# Editing an antibody Fv against an addiction module antidote protein

Target, from Candidatus Erwinia dacicola: MTNKFNNQQEIVEYLNLQAESGYHRVLIAAIRTVVRDKGVDPVAREACMTIDEVGSTLSGKTEPSFSAILKITKALRLKLHFTIA

Starting Fv: VH: QVQLVQSGAEVKKPGSSVKVSCKASGGSFSNLAISWVRQAPGQGLEWMGWIIAKYRKTNYAQKFQGRVIITADESSNTAYMELNSLKSEDTAVYYCAKLFFYQYENSGEITFGALDIWGQGTMVTVSS VL: DIVLTQTPLSLPVSLGDQASISCRSSQSLVDSNGSNYLHWYLQKPGQSPKLLIYKASLQYSGVPDRFSGSGSGTDFTLKISRVEAEDLGVYFCSQTFQKGTITFGAGTKLELK

Predicted starting complex, target first:
């Protein structure tokens, strides 16, 4: 609730900021924040996942499958992109 | 994750120069923007400038234009800040910090965010 | 240059108090998409500054939920719902609206009464 995203560009920049400064768990927590802002229900539906599956994937308690992360990011209308280091 | 480690404290005479190093580890140096910020004793934070390593593009605060040179050495993953013509008022802790930026591929637009990772600081004392 | 004015400059508190810090900008920091290029940092005694809030309201990783940022355009607020001992130090607002030109507010010292 306190993290309100004003546009899709802000989501992209936020996720990339968190990915740069932290471990994979930092990125997972950032994705969780975006999902909370968008609503867990519509994201789960778009990802073809249950609410419980989305919650467990983003909980930080377990190592999520890469497939689950890709489904969630696609549901957030994000495209994975790699740059040369 | 990126870590920034700075060179040690320095004592300088008025009129001389100082060159502080900032070594980055744990990430791609060429994709980093490194900003320099100083803090005089008991005072606030003062931005000096930044460099985007892969473009060798710099931006300097007006106050320091002409006295500061910020460079990057990709072979050593190190950024440098050189401040010339030192005065007693330049006594401060000098920080390097990672400046978040994002470049949009289609437009080429670069946006700037916050200073997310900071070095430990380098005390520079200017006295006779 | 964009000037950031923080109030108060010193904020004495008791642990458990709510604290509120203001940052006012001489120019608007919101872009056409509604994003505000104002950030908050905490510098604890003897330490480097640390990022708390990104773009007015977005919590940086590892920042406790008791920290919240709000505001848009020229007026911004950082709130701490229940001050803890680890929150003591100097809070700075900073802007990056002006094409990566960075300015800081003068700081607000959060200290025990």
């Amino acid at each position: 609730m306190t993290n309100k995203f004003n546009n899709q560009q802000e989501i992209v920049e936020y996720l990339n900021l968190q990915a740069e400064s932290g471990y994979h768990r930092v990125l997972i927590a950032a994705i969780r924040t975006v999902v909370r802002d968008k609503g867990v229900d519509p994201v789960a539906r778009e990802a073809c996942m249950t609410i419980d599956e989305v919650g467990s994937t983003l909980s930080g308690k377990t190592e999520p499958s890469f497939s689950a992360i890709l489904k969630i990011t696609k549901a957030l209308r994000l495209k994975l992109h790699f740059t040369i280091a | 994750q990126v870590q920034l480690v700075q060179s040690g404290a320095e004592v300088k005479k008025p009129g001389s120069s100082v060159k502080v190093s900032c070594k980055a580890s744990g990430g791609s140096f060429s994709n980093l923007a490194i900003s320099w910020v100083r803090q005089a004793p008991g005072q606030g934070l003062e931005w000096m400038g930044w460099i985007i390593a892969k473009y060798r593009k710099t931006n300097y605060a007006q106050k320091f234009q002409g006295r500061v040179i910020i460079t990057a050495d990709e072979s050593s993953n190190t950024a440098y800040m050189e401040l010339n013509s030192l005065k007693s008022e330049d006594t401060a802790v000098y920080y390097c910090a990672k400046l978040f930026f994002y470049q949009y591929e289609n437009s080429g637009e670069i946006t700037f965010g916050a200073l997310d990772i900071w070095g430990q600081g380098t005390m520079v004392t200017v006295s006779s | 240059d964009i000037v950031l004015t923080q109030t108060p400059l010193s904020l004495p508190v008791s642990l458990g108090d709510q604290a509120s810090i203001s940052c006012r900008s001489s120019q608007s920091l919101v872009d056409s998409n509604g994003s505000n290029y104002l950030h908050w940092y905490l510098q604890k005694p003897g330490q480097s500054p640390k990022l708390l809030i990104y773009k007015a309201s977005l919590q940086y990783s590892g920042v406790p939920d008791r920290f919240s940022g709000s505001g848009s355009g020229t007026d911004f607020t950082l709130k701490i719902s229940r001050v803890e001992a680890e929150d003591l130090g100097v809070y700075f607002c900073s802007q990056t609206f002006q094409k990566g030109t960075i300015t800081f507010g003068a700081g607000t010292k959060l200290e025990l009464k």

The site comprised the target's N-terminal loop, the helix from Q9 to S21, and nearby residues including V26 and the C-terminus. The helix presented acidic E10, E13 and E20 beside hydrophobic V12, Y14 and L17.

All structures and binding effects here were computed and would need experimental confirmation. Numbering runs sequentially along each chain, and residues without a heavy-chain or light-chain label belong to the target.

## Light-chain Y to L at position 60 and S to H at position 61

In CDR-L2, light-chain Y60 lay against L17, while light-chain S61 touched V26 and hydrogen-bonded to Q18 through its backbone. The edited design was predicted to bind more tightly than the start and became the best design so far.

Both hydrophobic contacts survived, although backbone bonds to Q18 disappeared. Leucine and histidine may have fitted this patch better, but the contacts did not explain the gain.

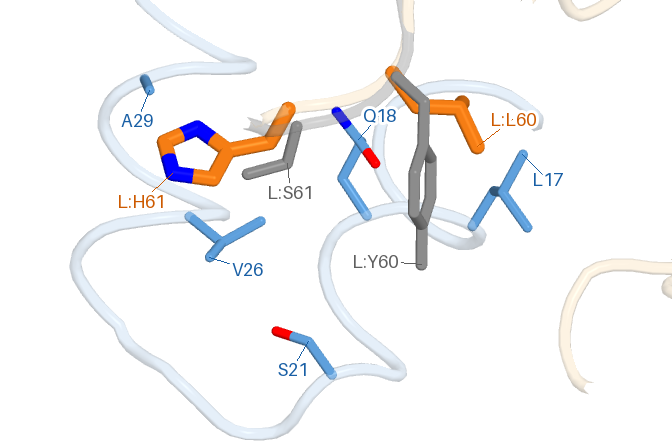
Light-chain edits at 60 and 61 near L17, Q18 and V26, with old side chains gray, new ones orange and target residues blue. Only one of the repeated predictions is pictured each time, with dashes for its possible hydrogen bonds; the text counts only contacts that most of the models share.

## Heavy-chain Y to M at position 102 and light-chain Q to R at position 59

Heavy-chain Y102, in CDR-H3, touched V12 and N16, and the light-chain Q59 backbone bonded to N3 and Y14. These edits made predicted binding much weaker and were dropped.

No reliable pose emerged, leaving the cause unclear.

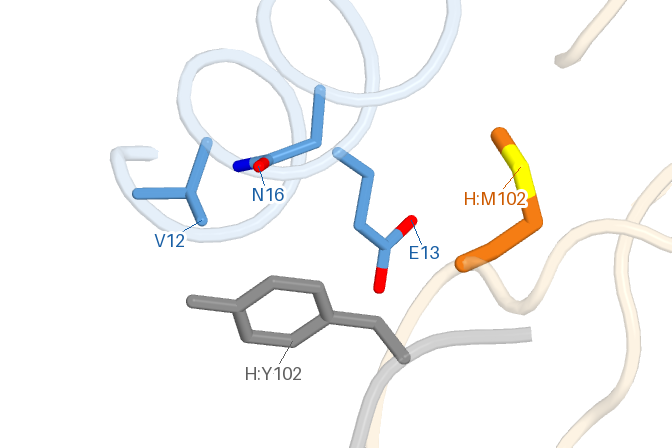
Heavy-chain M102 near V12, E13 and N16, overlaid on the earlier pose.

## Heavy-chain D to T at position 116 and light-chain Q to R at position 59

Heavy-chain D116, in CDR-H3, touched L17 but sat near the like-charged E20. Light-chain Q59 had its backbone bonds to N3 and Y14. With these edits, the best design so far was outperformed in the prediction, and both were kept.

Threonine retained L17 and hydrogen-bonded to E20, plausibly relieving repulsion. Arginine kept the N3 bond and reached the M1 backbone. Either could have contributed.

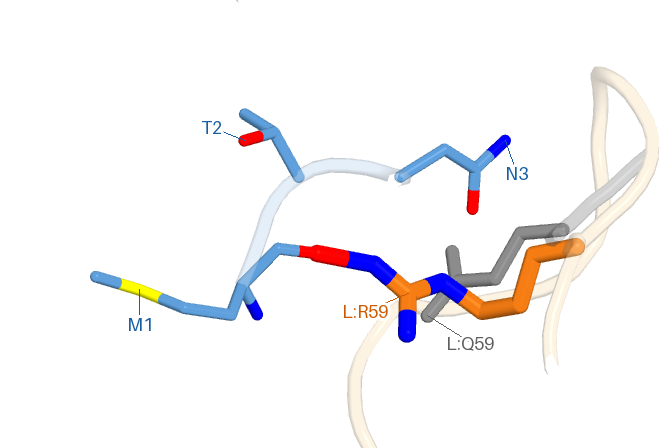
Light-chain R59 beside M1, T2 and N3.

## Heavy-chain T to I at position 116 and light-chain Y to D at position 54

Heavy-chain T116 bonded to E20, the framework's light-chain Y54 bonded to E13, and both touched L17. The computed verdict was sharply reduced binding, and neither edit stayed.

The pose was uncertain. Isoleucine has no hydroxyl to offer E20, and aspartate might have repelled E13.

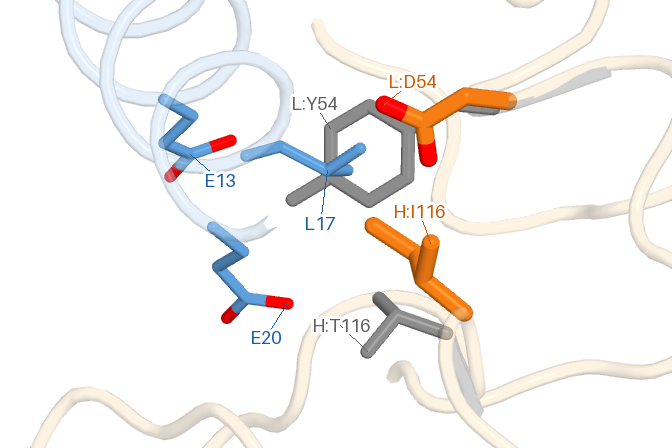
Heavy-chain I116 and light-chain D54 near E13, L17 and E20, overlaid on the earlier pose.

## Heavy-chain Y to N at position 104 and light-chain S to Y at position 35

Heavy-chain Y104, in CDR-H3, rested on Q9. Light-chain S35, in CDR-L1, hydrogen-bonded to N7 and E10. This design was expected to bind far less tightly than the best design so far and was discarded.

It found no dependable pose. Asparagine may have covered Q9 poorly, or tyrosine may have crowded a space suited to serine.

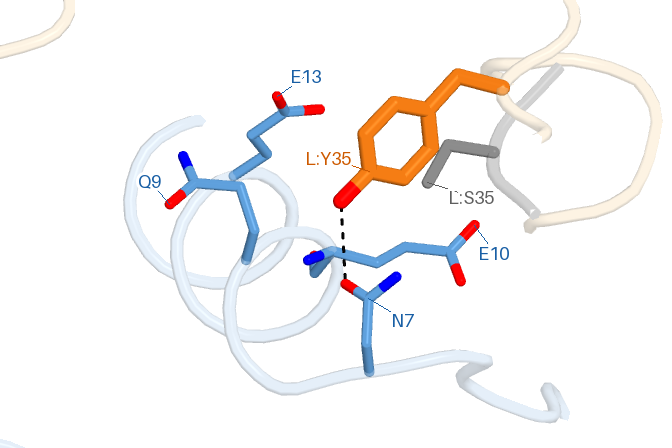
Light-chain Y35 with N7, Q9, E10 and E13.

## Light-chain Y to H at position 54 and L to N at position 58

Light-chain Y54 contacted E13 and L17, while light-chain L58, in CDR-L2, lay against N3 and F5. The prediction was looser binding than the best design so far, which stood.

Histidine kept L17 but lost the E13 bond, and asparagine touched F5 and Y14. The missing bond, or a polar amide against aromatic rings, could account for the decline.

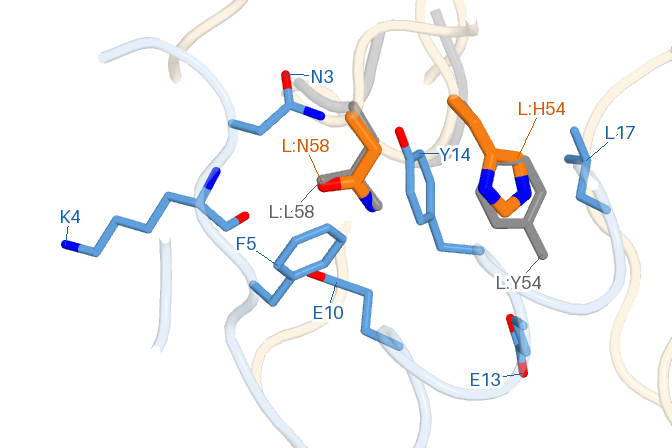
Light-chain H54 and N58 near F5, E13, Y14 and L17.

## Heavy-chain Y to Q at position 104 and light-chain Y to K at position 54

Heavy-chain Y104 covered Q9, and light-chain Y54 spanned E13 and L17. Replacing both greatly weakened modelled binding, so the tyrosines stayed.

No trustworthy pose resulted. Lysine complements glutamate in charge, but flexible side chains may have substituted poorly for the rings.

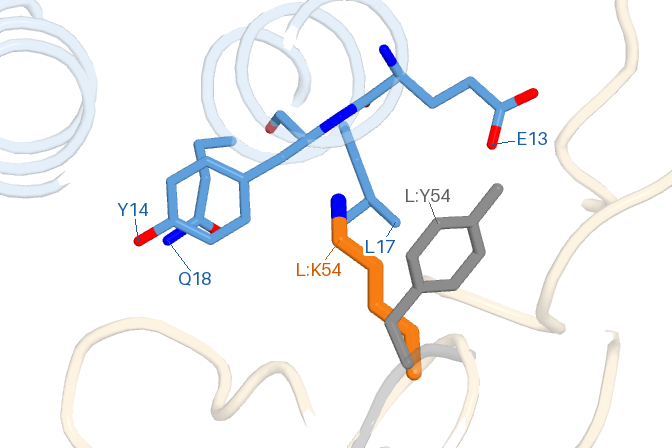
Light-chain K54 near E13, Y14 and L17, overlaid on the earlier pose.

## Heavy-chain F to I at position 100 and light-chain L to F at position 58

Heavy-chain F100, in CDR-H3, lay across E13, N16 and L17, and light-chain L58 touched N3 and F5. Against this pair, the best design so far remained the better predicted binder.

Isoleucine reached only L17, and bonds to E20 and M1 vanished elsewhere. The new phenylalanine spread over N3, K4, F5, E10 and Y14, but that wider contact apparently did not compensate.

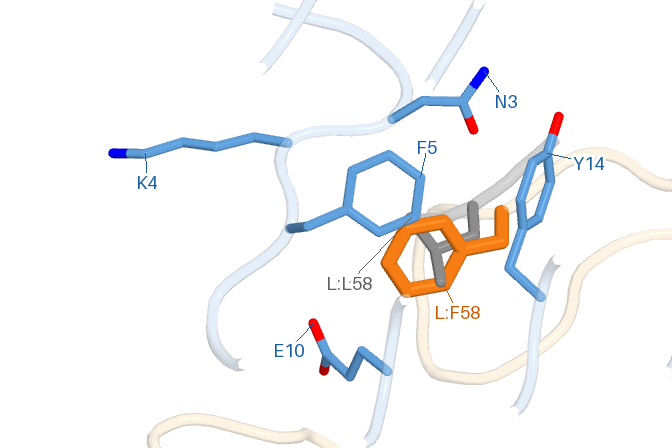
Light-chain F58 among N3, K4, F5, E10 and Y14.

## Heavy-chain Y to M at position 102 and light-chain K to R at position 55

Heavy-chain Y102 now touched Q9 and V12, while light-chain K55, in CDR-L2, formed a salt bridge with E13. The computed verdict was improved binding, and both edits were carried forward.

Methionine lay along V12, E13 and N16, arginine kept the bridge, and light-chain L58 gained E10 and Y14. Flexible methionine may have followed the helix more closely. Like light-chain R59, it had appeared in an earlier, much weaker pair, suggesting that context mattered.

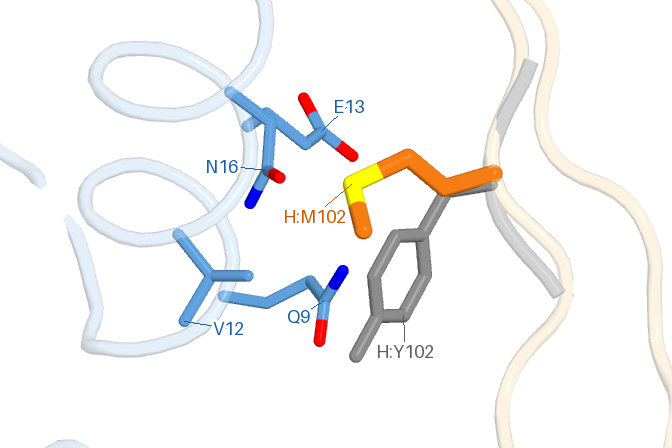
Heavy-chain M102 with Q9, V12, E13 and N16.

## Heavy-chain K to Y at position 98 and light-chain R to K at position 55

Heavy-chain K98, in CDR-H3, formed a salt bridge with E20, as light-chain R55 did with E13. This design was expected to bind less tightly than the best design so far and was set aside.

Lysine still bridged to E13, but tyrosine made no stable contact, and heavy-chain M102 lost V12 and E13. Losing the E20 charge pair was a plausible cause.

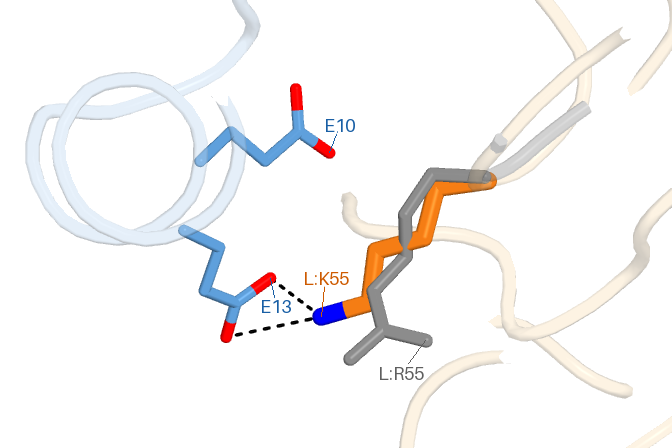
Light-chain K55 near E10 and E13.

## Heavy-chain Y to F at position 104 and light-chain L to R at position 58

Heavy-chain Y104 touched Q9, and light-chain L58 nestled among N3, F5, E10 and Y14. Predicted binding was far looser than for the best design so far, and both edits were dropped.

Phenylalanine preserved the Q9 contact. Arginine bonded to the K4 backbone but lost N3 and E10, while heavy-chain F100 lost N16 and E20. A long, charged side chain may have unsettled the fit.

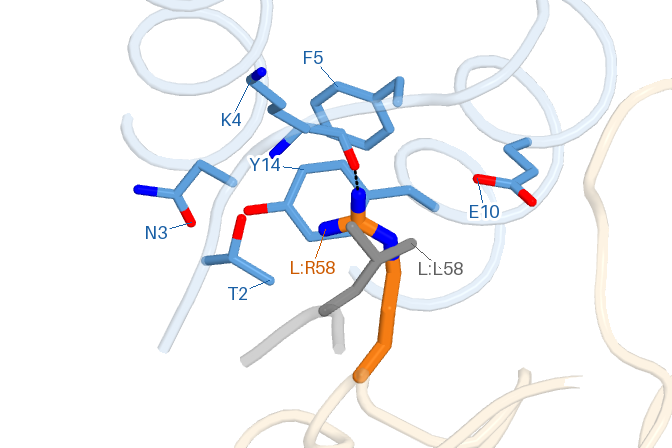
Light-chain R58 near K4, F5, E10 and Y14.

## Heavy-chain K to S at position 98 and light-chain L to P at position 58

Heavy-chain K98 paired with E20, and light-chain L58 touched N3, F5, E10 and Y14. The edits made computed binding much weaker and were not kept.

Serine had no lasting contact, and proline retained only F5 and Y14. New hydrogen bonds elsewhere apparently could not offset the lost salt bridge and packing.

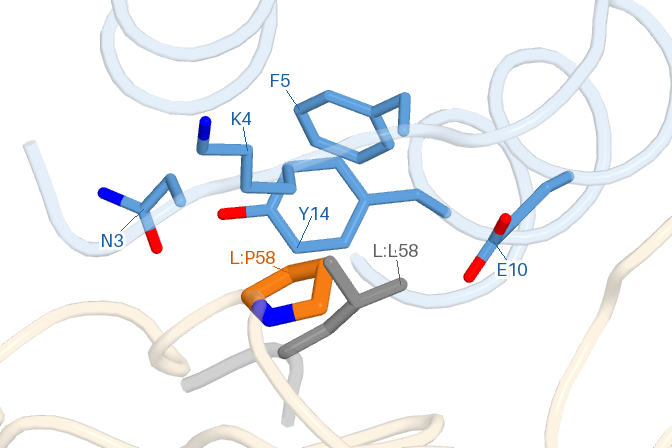
Light-chain P58 near N3, F5, E10 and Y14.

## Heavy-chain S to L at position 30 and light-chain L to H at position 58

Heavy-chain S30, in CDR-H1, only grazed T83, I84 and A85, while light-chain L58 sat against N3, F5, E10 and Y14. The best design so far was predicted to bind better than this variant and was retained.

The new leucine stayed peripheral. Histidine kept its predecessor's contacts and added a bond to E10, so the contacts did not explain the loss.

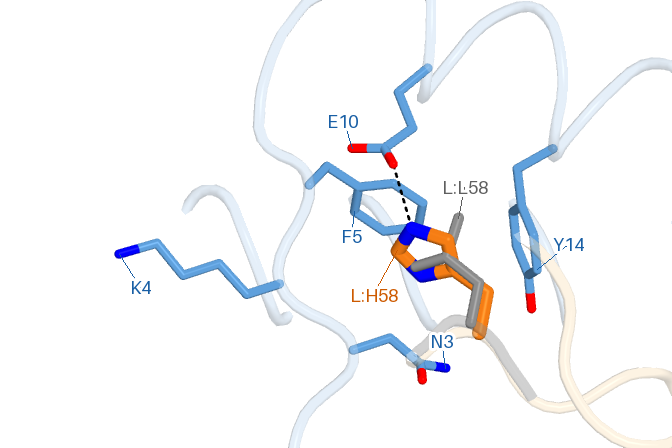
Light-chain H58 among N3, F5, E10 and Y14.

## Heavy-chain S to V at position 30 and light-chain R to E at position 55

Heavy-chain S30 skimmed the target's C-terminus, and light-chain R55 bridged to E13. The modelled verdict was greatly reduced binding, and the pair was discarded.

The Fv adopted a different pose, with valine on K4 and Y14, and glutamate bridging to R25 but lying near E63. Repulsion from E13 probably disfavored the original arrangement.

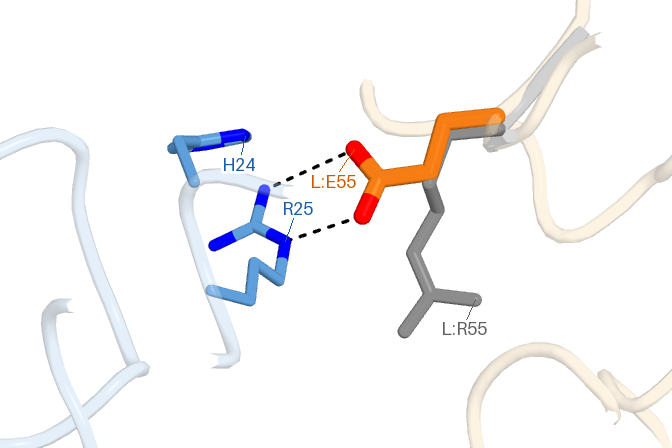
The light-chain R to E edit at position 55 near H24 and R25, with the old binder overlaid on the new pose.

## Heavy-chain F to I at position 100 and light-chain L to Y at position 60

Heavy-chain F100 covered E13, N16, L17 and E20, and light-chain L60 touched L17. This design was expected to bind far less tightly than the best design so far and was not adopted.

Isoleucine kept only E13 and L17. Tyrosine still touched L17, but light-chain Y54 lost its E13 bond. Both designs with this isoleucine covered less helix, suggesting that the broad ring mattered.

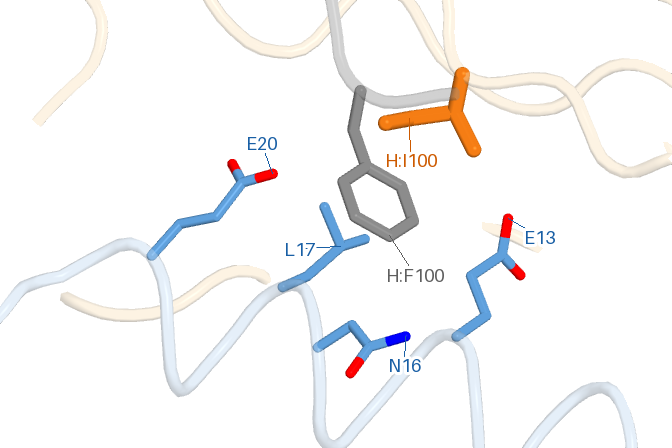
Heavy-chain I100 with E13, N16, L17 and E20.

## The resulting design

The best design overall carried heavy-chain M102 and T116 with light-chain R55, R59, L60 and H61. It had a confidently modelled interface and was predicted to bind far better than the start.

Final Fv: VH: QVQLVQSGAEVKKPGSSVKVSCKASGGSFSNLAISWVRQAPGQGLEWMGWIIAKYRKTNYAQKFQGRVIITADESSNTAYMELNSLKSEDTAVYYCAKLFFMQYENSGEITFGALTIWGQGTMVTVSS VL: DIVLTQTPLSLPVSLGDQASISCRSSQSLVDSNGSNYLHWYLQKPGQSPKLLIYRASLRLHGVPDRFSGSGSGTDFTLKISRVEAEDLGVYFCSQTFQKGTITFGAGTKLELK

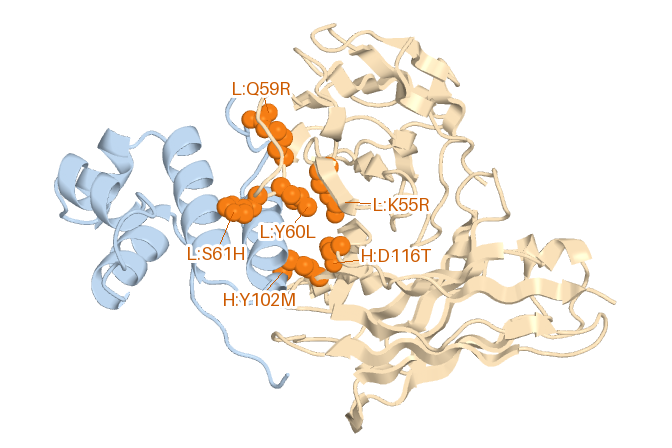
The final complex, with the target pale blue, the binder pale orange and changed side chains as orange spheres.

## What this target wants

Edits came in pairs, so individual preferences remain inferences. The predictions favored positive charges facing the acidic helix: heavy-chain K98 at E20 and light-chain R55 at E13, with neutral heavy-chain T116 replacing an acid near E20.

They also favored aromatic or hydrophobic cover from heavy-chain F100, M102 and Y104 along the helix, light-chain Y54 and L60 on L17, and light-chain L58 against F5 and Y14. At the edges, small light-chain S35 bonded to N7 and E10, light-chain R59 reached M1, and light-chain H61 touched V26.

The predictions argued against acids near E13 or E20, giving up either salt bridge, removing the rings at heavy-chain 100 and 104, and replacing light-chain Y54 or L58, even when a substitute made more contacts.